Q: The target is ribonuclease VapC from Actinomycetes. No binding was ever measured here; the structures and the effects of each mutation all come out of a structure prediction model.
Target sequence: MVHHESCTRLAPTFRQRHRSPAARESRRLDVIYLDSGVLIYSTELDGDVGNAVRQRLAESSDQQFCISPLVVMECLVKPMRDHDYRLQDHYHRLFGQLERLPLEQDVFVRAAQLRADSGVGMQDAIHVAAAQRHDCGGLWTTDARLAKQYPGFAHNVLV
Starting binder sequence: NIEELFRAFLEFFEFYQELSEEYYDYFKDSGDDDKEFDEDFEEFFDMFFEIWDLFWEYFDNPFDGGSVEDIEKLIERMEEFLDKIREFLS

Here is the predicted structure of the unmutated complex.
Amino acid sequence: MVHHESCTRLAPTFRQRHRSPAARESRRLDVIYLDSGVLIYSTELDGDVGNAVRQRLAESSDQQFCISPLVVMECLVKPMRDHDYRLQDHYHRLFGQLERLPLEQDVFVRAAQLRADSGVGMQDAIHVAAAQRHDCGGLWTTDARLAKQYPGFAHNVLV
Amino acid sequence: NIEELFRAFLEFFEFYQELSEEYYDYFKDSGDDDKEFDEDFEEFFDMFFEIWDLFWEYFDNPFDGGSVEDIEKLIERMEEFLDKIREFLS
């Protein structure tokens, strides 16, 4: 098993360029976008399921991961409603370890198209669109439906 | 227009994240005796989640569905929220 299956010695490549989109795109195929469910399960879920997600992330320590402002917002909504300031502080430290992709206008336009084409929820559509816009090699999720909707791109980390 | 709304919302997300970090440092020093402060901040949270819900309702409309007036009302509410935050922090 098989964090070594993902361990094709990651080239230290995806911070190198902010040039043409094509050049930037070719170097980002090694970057994996994490949806909020992955971060929430790894942070808040006790027991075997949370441990499995944490182990998957630990086995992939050489993997480059990214998120977007939507992931930040989705992670923080419940801790803010619950006034759980220790958890909010923990999430902020976690976000500081991850590359953060901008959400530009064309991401929202693409997300609307994905929703129209497939019926995926709008927030999930934005996650997929952001990962695609920035040429991520894939998207990790805890949502089996999302993983089935985008086979080969969205991967359910619980299986 | 819609593009300006999306850009404003993205800036709002980033500002709110920074504000949450600053408020967390302030609040952990305050203790339980700040009941009036907590009620005011709960109003800020309620307004933020109202804007959050309005934004997603508007964006979930598969056709523009909304009038210019609906877009302008959302922008105005976002600006009012920001003004309340600035006043609170000053």
């Amino acid at each position: 098993m098989v964090h070594h299956e993902s361990c094709t010695r990651l080239a230290p490549t995806f911070r190198q360029r902010h040039r043409s989109p094509a050049a930037r795109e070719s170097r980002r195929l090694d970057v994996i976008y994490l949806d909020s469910g992955v971060l929430i399960y790894s942070t808040e879920l006790d027991g075997d399921v949370g441990n499995a997600v944490r182990q998957r992330l630990a086995e992939s320590s050489d993997q480059q991961f990214c998120i977007s402002p939507l992931v930040v917002m989705e992670c923080l909504v419940k801790p803010m409603r619950d006034h759980d300031y220790r958890l909010q502080d923990h999430y902020h430290r976690l976000f500081g370890q991850l590359e953060r992709l901008p959400l530009e206008q064309d991401v929202f336009v693409r997300a609307a198209q994905l929703r129209a084409d497939s019926g995926v929820g709008m927030q999930d559509a934005i996650h997929v669109a952001a990962a695609q816009r920035h040429d991520c090699g894939g998207l990790w999720t805890t949502d089996a439906r999302l993983a089935k909707q985008y086979p080969g791109f969205a991967h359910n980390v619980l299986v | 227009n819609i593009e300006e709304l999306f850009r404003a919302f993205l800036e709002f997300f980033e500002f709110y994240q920074e504000l949450s970090e600053e408020y967390y440092d302030y609040f952990k020093d305050s203790g339980d005796d700040d009941k009036e402060f907590d009620e005011d901040f709960e109003e800020f949270f309620d307004m933020f989640f109202e804007i959050w819900d309005l934004f997603w309702e508007y964006f979930d409309n598969p056709f523009d569905g909304g009038s210019v007036e609906d877009i302008e009302k959302l922008i105005e509410r976002m600006e009012e929220f920001l003004d309340k935050i600035r006043e609170f922090l000053s």
The first trial is Tyr24→Asn, in the binder's helix 1. Tyr24 lies against the target's Tyr85 and Asp89. What does the swap do?

A: Predicted affinity is essentially unchanged, so the working design stays as it is. Asn24 still meets Tyr85 but no longer reaches Asp89. The smaller polar side chain gives up some contact, apparently at little cost.

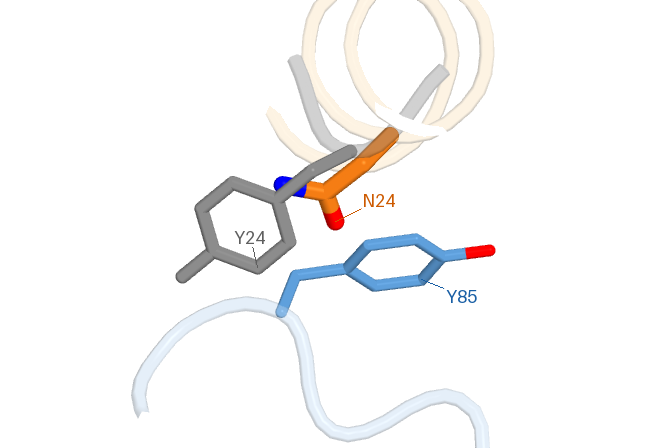
Close-up of Tyr24→Asn, with the old side chain in gray, the new one in orange and the target's Tyr85 in blue. These views use one predicted model apiece and draw its polar contacts as dashes; some don't hold up in repeat predictions, and the text doesn't count them.

Q: Next come two mutations together: Phe27→Ile, near the end of helix 1, and Asp60→Arg, near the end of helix 2. Phe27 covers the target's Tyr85, while Asp60 uses its backbone to hydrogen-bond Arg115. How does the pair fare?

A: It is much less likely to bind, by the model, and neither mutation is kept. The predicted complex is too uncertain for the new contacts to be read. One plausible factor is that Arg60 brings a positive charge towards the target's own Arg115, but the trial can't separate that from the loss of Phe27's aromatic ring.

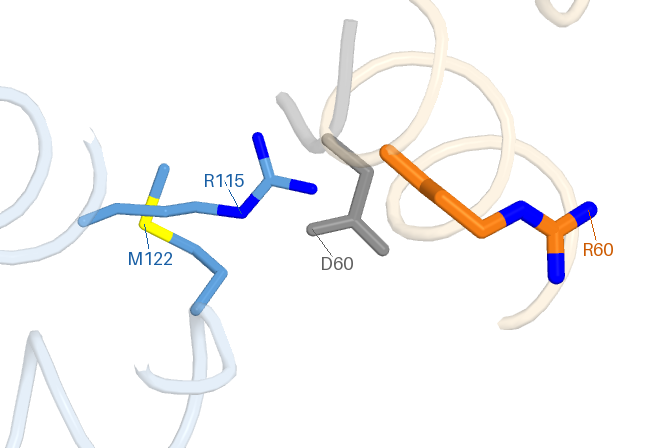
Close-up of Asp60→Arg, with the target's Arg115 and Met122.

Q: Tyr16→Phe is tried alone, midway along helix 1. Tyr16 sits against the target's Met80. Does removing one hydroxyl matter?

A: A great deal: the mutant is expected to be a far stronger binder, and it becomes the working design. Phe16 keeps Met80 and adds Met73. Without the polar hydroxyl, the ring probably suits these greasy methionines better. Elsewhere, Phe6 gains contact with Val109 and Ala112, while Glu42 loses a hydrogen bond to His83.

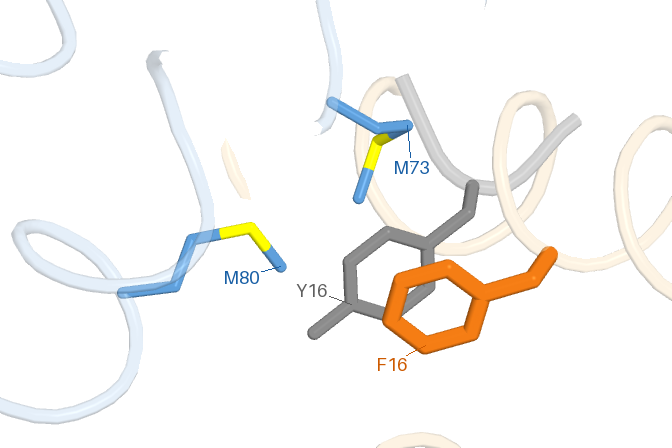
Close-up of Tyr16→Phe, with the target's Met73 and Met80.

Q: Now Phe9→Leu and Phe16→Gly, both in helix 1. Phe9 rests on the target's Phe108, and Phe16 on Met73 and Met80. What follows?

A: The double mutant is predicted to destabilize the complex, so the working design keeps both phenylalanines. Leu9 still meets Phe108, but Gly16 only grazes Met73 and loses Met80. The likely reason is that glycine has no side chain to cover the methionines, though Phe9→Leu may also contribute.

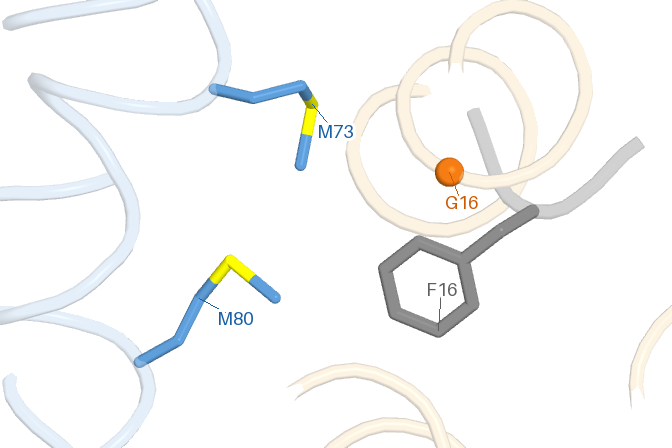
Close-up of Phe16→Gly, with the target's Met73 and Met80.

Q: Two more in helix 1: Phe13→Leu and Tyr24→Arg. In the working design Phe13 touches the target's Pro69, Leu70 and Met73. Tyr24 now hydrogen-bonds Asp89 and also lies against His92. Better or worse?

A: Predicted affinity is higher, and both mutations are carried forward. Leu13 keeps Leu70 and Met73 but gives up Pro69. Arg24 forms a salt bridge with Asp89 and stays against His92, although it also sits near the like-charged Arg93. The opposite charges of Arg24 and Asp89 probably help, but the two mutations were never tested apart, so neither can claim the gain.

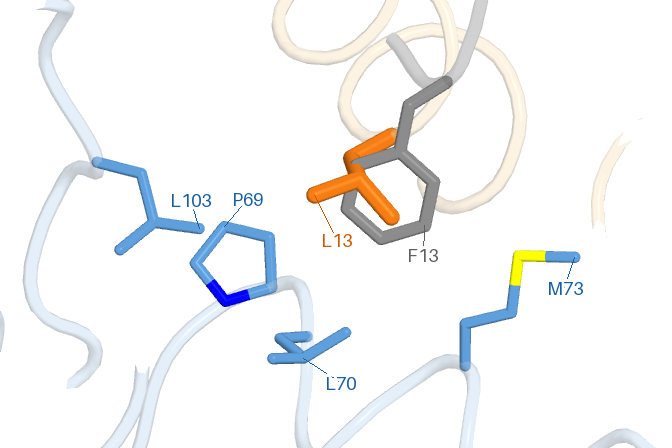
Close-up of Phe13→Leu, with the target's Pro69, Leu70, Met73 and Leu103.

Q: Glu3→Leu, near the start of helix 1, comes with Glu42→Asp, early in helix 2. Glu3 hydrogen-bonds the target's Gln105 through its backbone, and Glu42 hydrogen-bonds His83. What changes?

A: Very little: the pair is predicted to bind about as well as the working design, which stays in place. Leu3 keeps the backbone hydrogen bond and adds side-chain contact with Gln105. Asp42, one carbon shorter, loses its hydrogen bond and only brushes His83. A small gain and a small loss may offset each other.

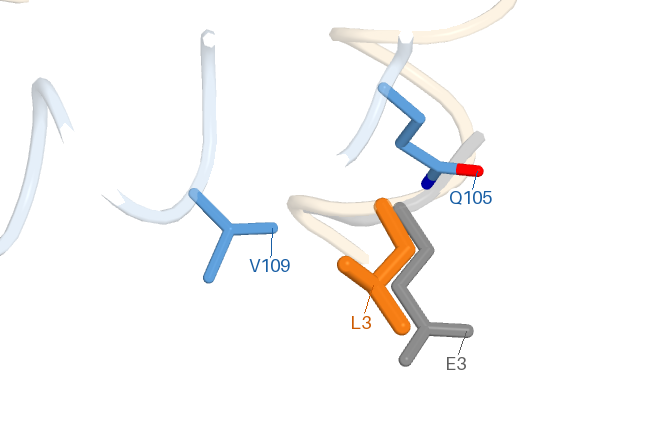
Close-up of Glu3→Leu, with the target's Gln105 and Val109.

Q: Back to position 27, with Phe27→Asp alone. Phe27 now covers the target's Tyr85 and Gln88. Can a small acid stand in for the ring?

A: The model says no: Asp27 is expected to make a far weaker binder, and Phe27 stays. The new side chain has no lasting contact with the target, and the neighbouring Lys28 loses its salt bridge with Asp89. Asp is probably too small and too polar to replace the ring against Tyr85, and it adds negative charge near the target's Asp89.

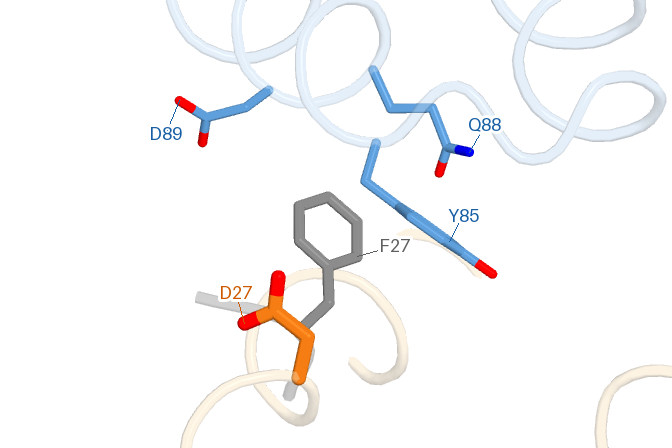
Close-up of Phe27→Asp, with the target's Tyr85, Gln88 and Asp89.

Q: Next, Arg7→Asp in helix 1 with Asp46→Gln in helix 2. Arg7 only skims the target's Gln105, and Asp46 has no steady contact. Any effect?

A: The complex is predicted to be neither stabilized nor destabilized to any real degree, and the working design is unchanged. Asp7 gains a hydrogen bond to Gln105, while Gln46 still touches nothing on the target. The extra hydrogen bond appears to be worth little here, perhaps because this spot is marginal to the interface.

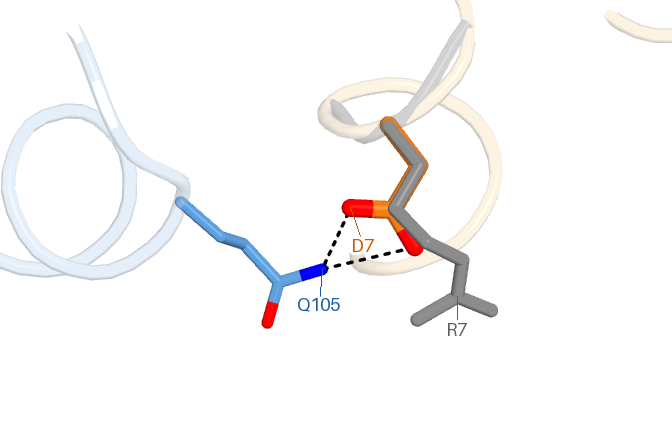
Close-up of Arg7→Asp, with the target's Gln105.

Q: Phe27→Thr is a single mutation at the same helix 1 position, where Phe27 meets the target's Tyr85 and Gln88. How does threonine do?

A: It is less likely to bind, by the model, though the drop is smaller than with aspartate. Phe27 therefore remains. Thr27 holds on to Tyr85 but loses Gln88, and Lys28 no longer lies against Asp89. Threonine is uncharged but small, so it probably covers too little of the surface.

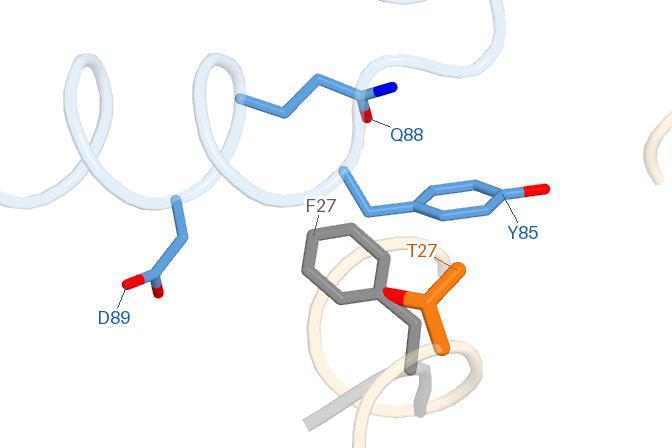
Close-up of Phe27→Thr, with the target's Tyr85, Gln88 and Asp89.

Q: In helix 2, Asp40→Glu is paired with Phe59→Met. Asp40 has no steady contact with the target. Phe59 lies on Arg115 and Met122, and its backbone hydrogen-bonds Arg115. What is the prediction?

A: A weaker binder, so neither mutation is adopted. Met59 keeps the backbone hydrogen bond and Met122, but its side chain no longer covers Arg115. Losing the flat aromatic ring may explain the drop. Glu40 still touches nothing, which makes it a less obvious cause, but the trial does not rule it out.

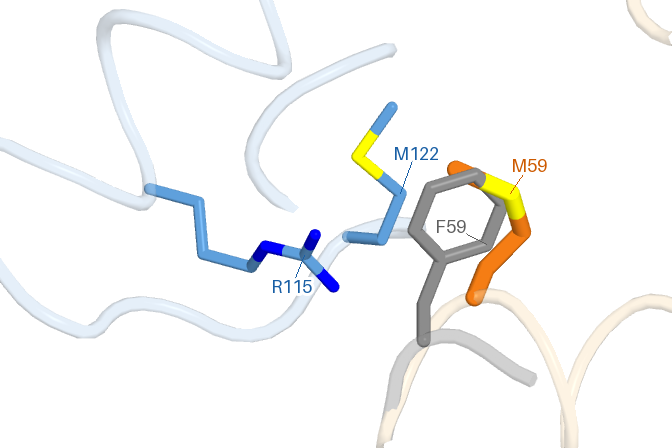
Close-up of Phe59→Met, with the target's Arg115 and Met122.

Q: Asp46→Gln returns, this time alone. Asp46, in helix 2, makes no steady contact with the target. Does it matter by itself?

A: Predicted affinity barely moves, and Asp46 stays. Gln46 is just as far from the target as its predecessor. The backbone hydrogen bond from Ser20 to His92 drops out of the model, with no visible penalty. A position that doesn't touch the target would be expected to tolerate such a swap.

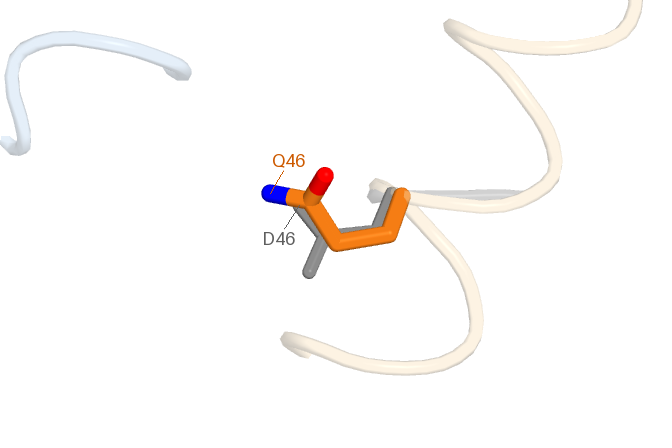
Close-up of Asp46→Gln, with no target residue near enough to be drawn.

Q: Phe48→Leu, also in helix 2, is tried alone. Phe48 just grazes the target's Met73. Is the ring needed there?

A: Apparently not: the model sees no meaningful difference, and the working design keeps Phe48. Leu48 touches Met73 just as lightly. Since the ring had little contact to lose, a smaller greasy side chain probably serves equally well.

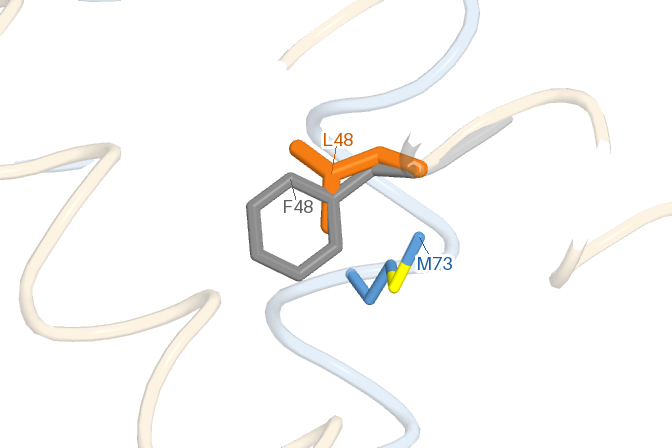
Close-up of Phe48→Leu, with the target's Met73.

Q: Arg7→Asn and Phe27→Glu are made together in helix 1. Arg7 skims the target's Gln105; Phe27 covers Tyr85 and Gln88. What happens with a longer acid at 27?

A: The complex is predicted to be strongly destabilized, and both mutations are dropped. Glu27 still reaches Tyr85 but loses Gln88, and Lys28 loses its contact with Asp89. Asn7 touches Gln105 as faintly as Arg7 did. The likelier culprit is Glu27, whose negative charge replaces a greasy ring close to Asp89.

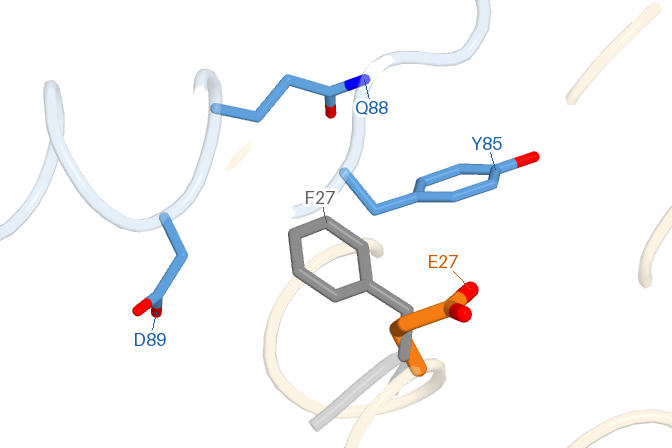
Close-up of Phe27→Glu, with the target's Tyr85, Gln88 and Asp89.

Q: Glu3→Gln and Ser20→Arg, again in helix 1. Each original residue uses its backbone to hydrogen-bond the target: Glu3 to Gln105, Ser20 to His92. What do the new side chains do?

A: Together they give a binder that is expected to be weaker, so the originals stay. Gln3 keeps its backbone hydrogen bond. Arg20 loses the one to His92 and lies instead against Leu76 and Met80, while Leu13 loses Leu70 and Met73. A charged arginine is probably a poor match for that greasy patch, though the pair was not split.

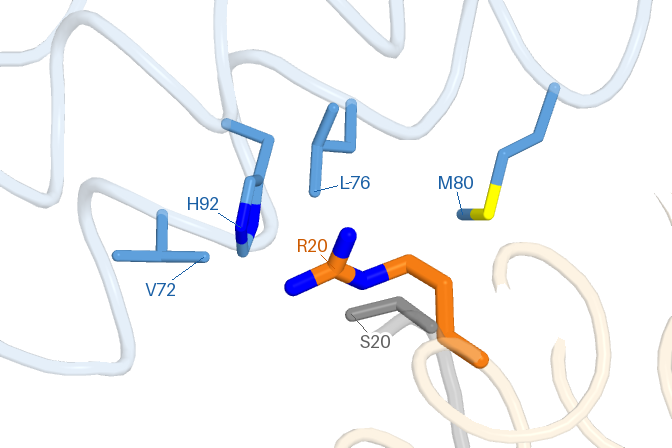
Close-up of Ser20→Arg, with the target's Val72, Leu76, Met80 and His92.

Q: Arg24→Phe in helix 1 is joined by Phe59→Met in helix 2. Arg24 has its salt bridge with the target's Asp89 and lies against His92. Phe59 covers Arg115 and Met122. Can Phe24 make up for the lost charge?

A: Not in this pairing, which is much less likely to bind, by the model. The working design is unchanged. Phe24 moves onto Tyr85 and gives up both Asp89 and His92, while Met59 again loses its side-chain contact with Arg115. Losing the charge pairing with Asp89 is a reasonable suspect, but Met59 may share the blame.

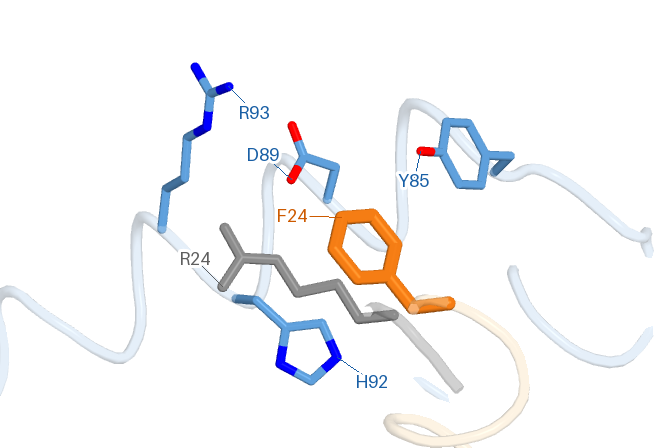
Close-up of Arg24→Phe, with the target's Tyr85, Asp89, His92 and Arg93.

Q: Two helix 1 rings are replaced with aliphatic side chains: Phe6→Ile and Phe27→Leu. Phe6 touches the target's Phe108, Val109 and Met122; Phe27 touches Tyr85 and Gln88. Is greasiness enough?

A: Predicted affinity is far lower, and both rings are retained. Ile6 keeps Phe108 and picks up Gln105, but loses Val109 and Met122. Leu27 keeps Tyr85 and loses Gln88. The smaller side chains probably cover less of the target, and the trial doesn't show which loss costs more.

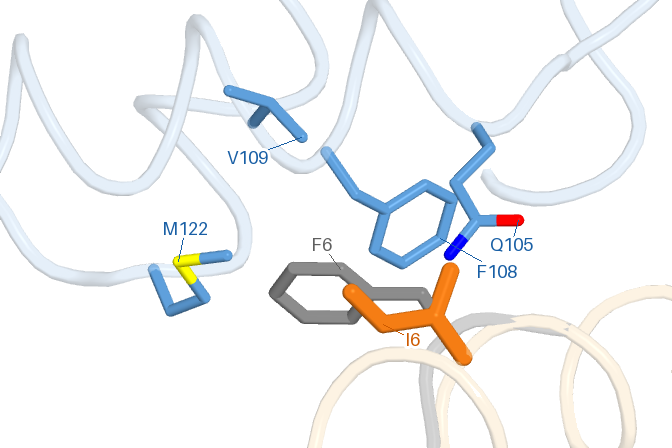
Close-up of Phe6→Ile, with the target's Gln105, Phe108, Val109 and Met122.

Q: And Phe6→Tyr with Phe16→Trp, both in helix 1? Phe6 touches the target's Phe108, Val109 and Met122, and Phe16 touches Met73, Leu76 and Met80. Both replacements are aromatic.

A: Even so, the pair is predicted to be a much weaker binder and is not kept. Tyr6 loses Met122, and Trp16 loses Leu76. A polar hydroxyl at 6 and a bulkier ring at 16 may both fit these greasy surroundings less well, but their effects can't be separated.

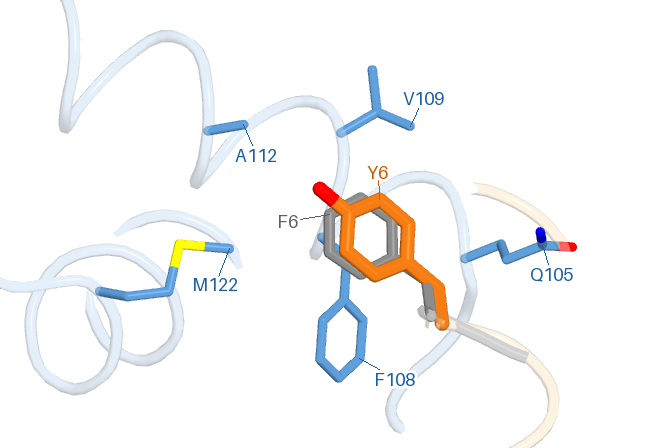
Close-up of Phe6→Tyr, with the target's Gln105, Phe108, Val109, Ala112 and Met122.

Q: Which design is the overall best, then, and what does this target want from a binder?

A: The best is the starting design with Tyr16→Phe, Phe13→Leu and Tyr24→Arg, and it is predicted to bind far more strongly than the start.
Final binder sequence: NIEELFRAFLEFLEFFQELSEEYRDYFKDSGDDDKEFDEDFEEFFDMFFEIWDLFWEYFDNPFDGGSVEDIEKLIERMEEFLDKIREFLS

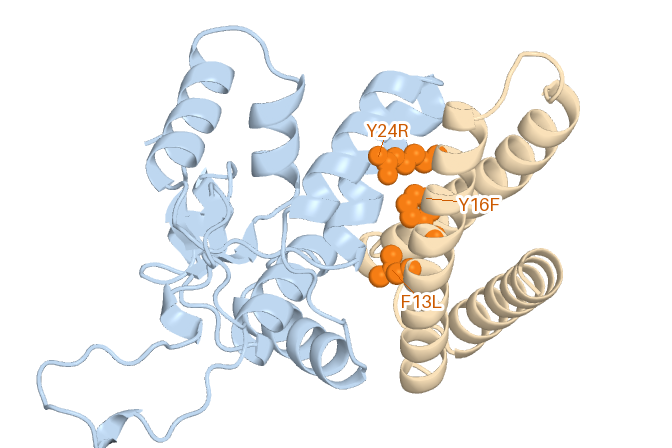
The whole final complex, with the target in pale blue, the binder in pale orange and the side chains that differ from the start as orange spheres.

The predictions favor a greasy stripe along helix 1. Position 16 has the clearest preference: phenylalanine, against the target's Met73, Leu76 and Met80. Tyrosine does far worse there, and glycine and tryptophan appear only in losing pairs. Position 27 also favors phenylalanine, over Tyr85 and Gln88. Threonine and aspartate lose on their own, and isoleucine, leucine and glutamate lose in pairs. Acids look especially unwise near Asp89.

Position 6 probably wants phenylalanine too, and position 59 in helix 2 likewise, but their replacements were always tested alongside other mutations. Leucine at 13 and arginine at 24 arrived together in a better design. Arginine's charge suits Asp89, yet asparagine in place of the original Tyr24 cost little, so the need for charge there remains unproven.

Some positions are forgiving. Residue 46 makes no contact and accepts glutamine, and 48 accepts leucine. At 3, the hydrogen bond to Gln105 comes from the backbone, so it survives a change of side chain. What to avoid, on these predictions, is shrinking or charging the rings that cover the target, or putting a positive charge where it may meet Arg115 or the greasy patch around Leu76 and Met80.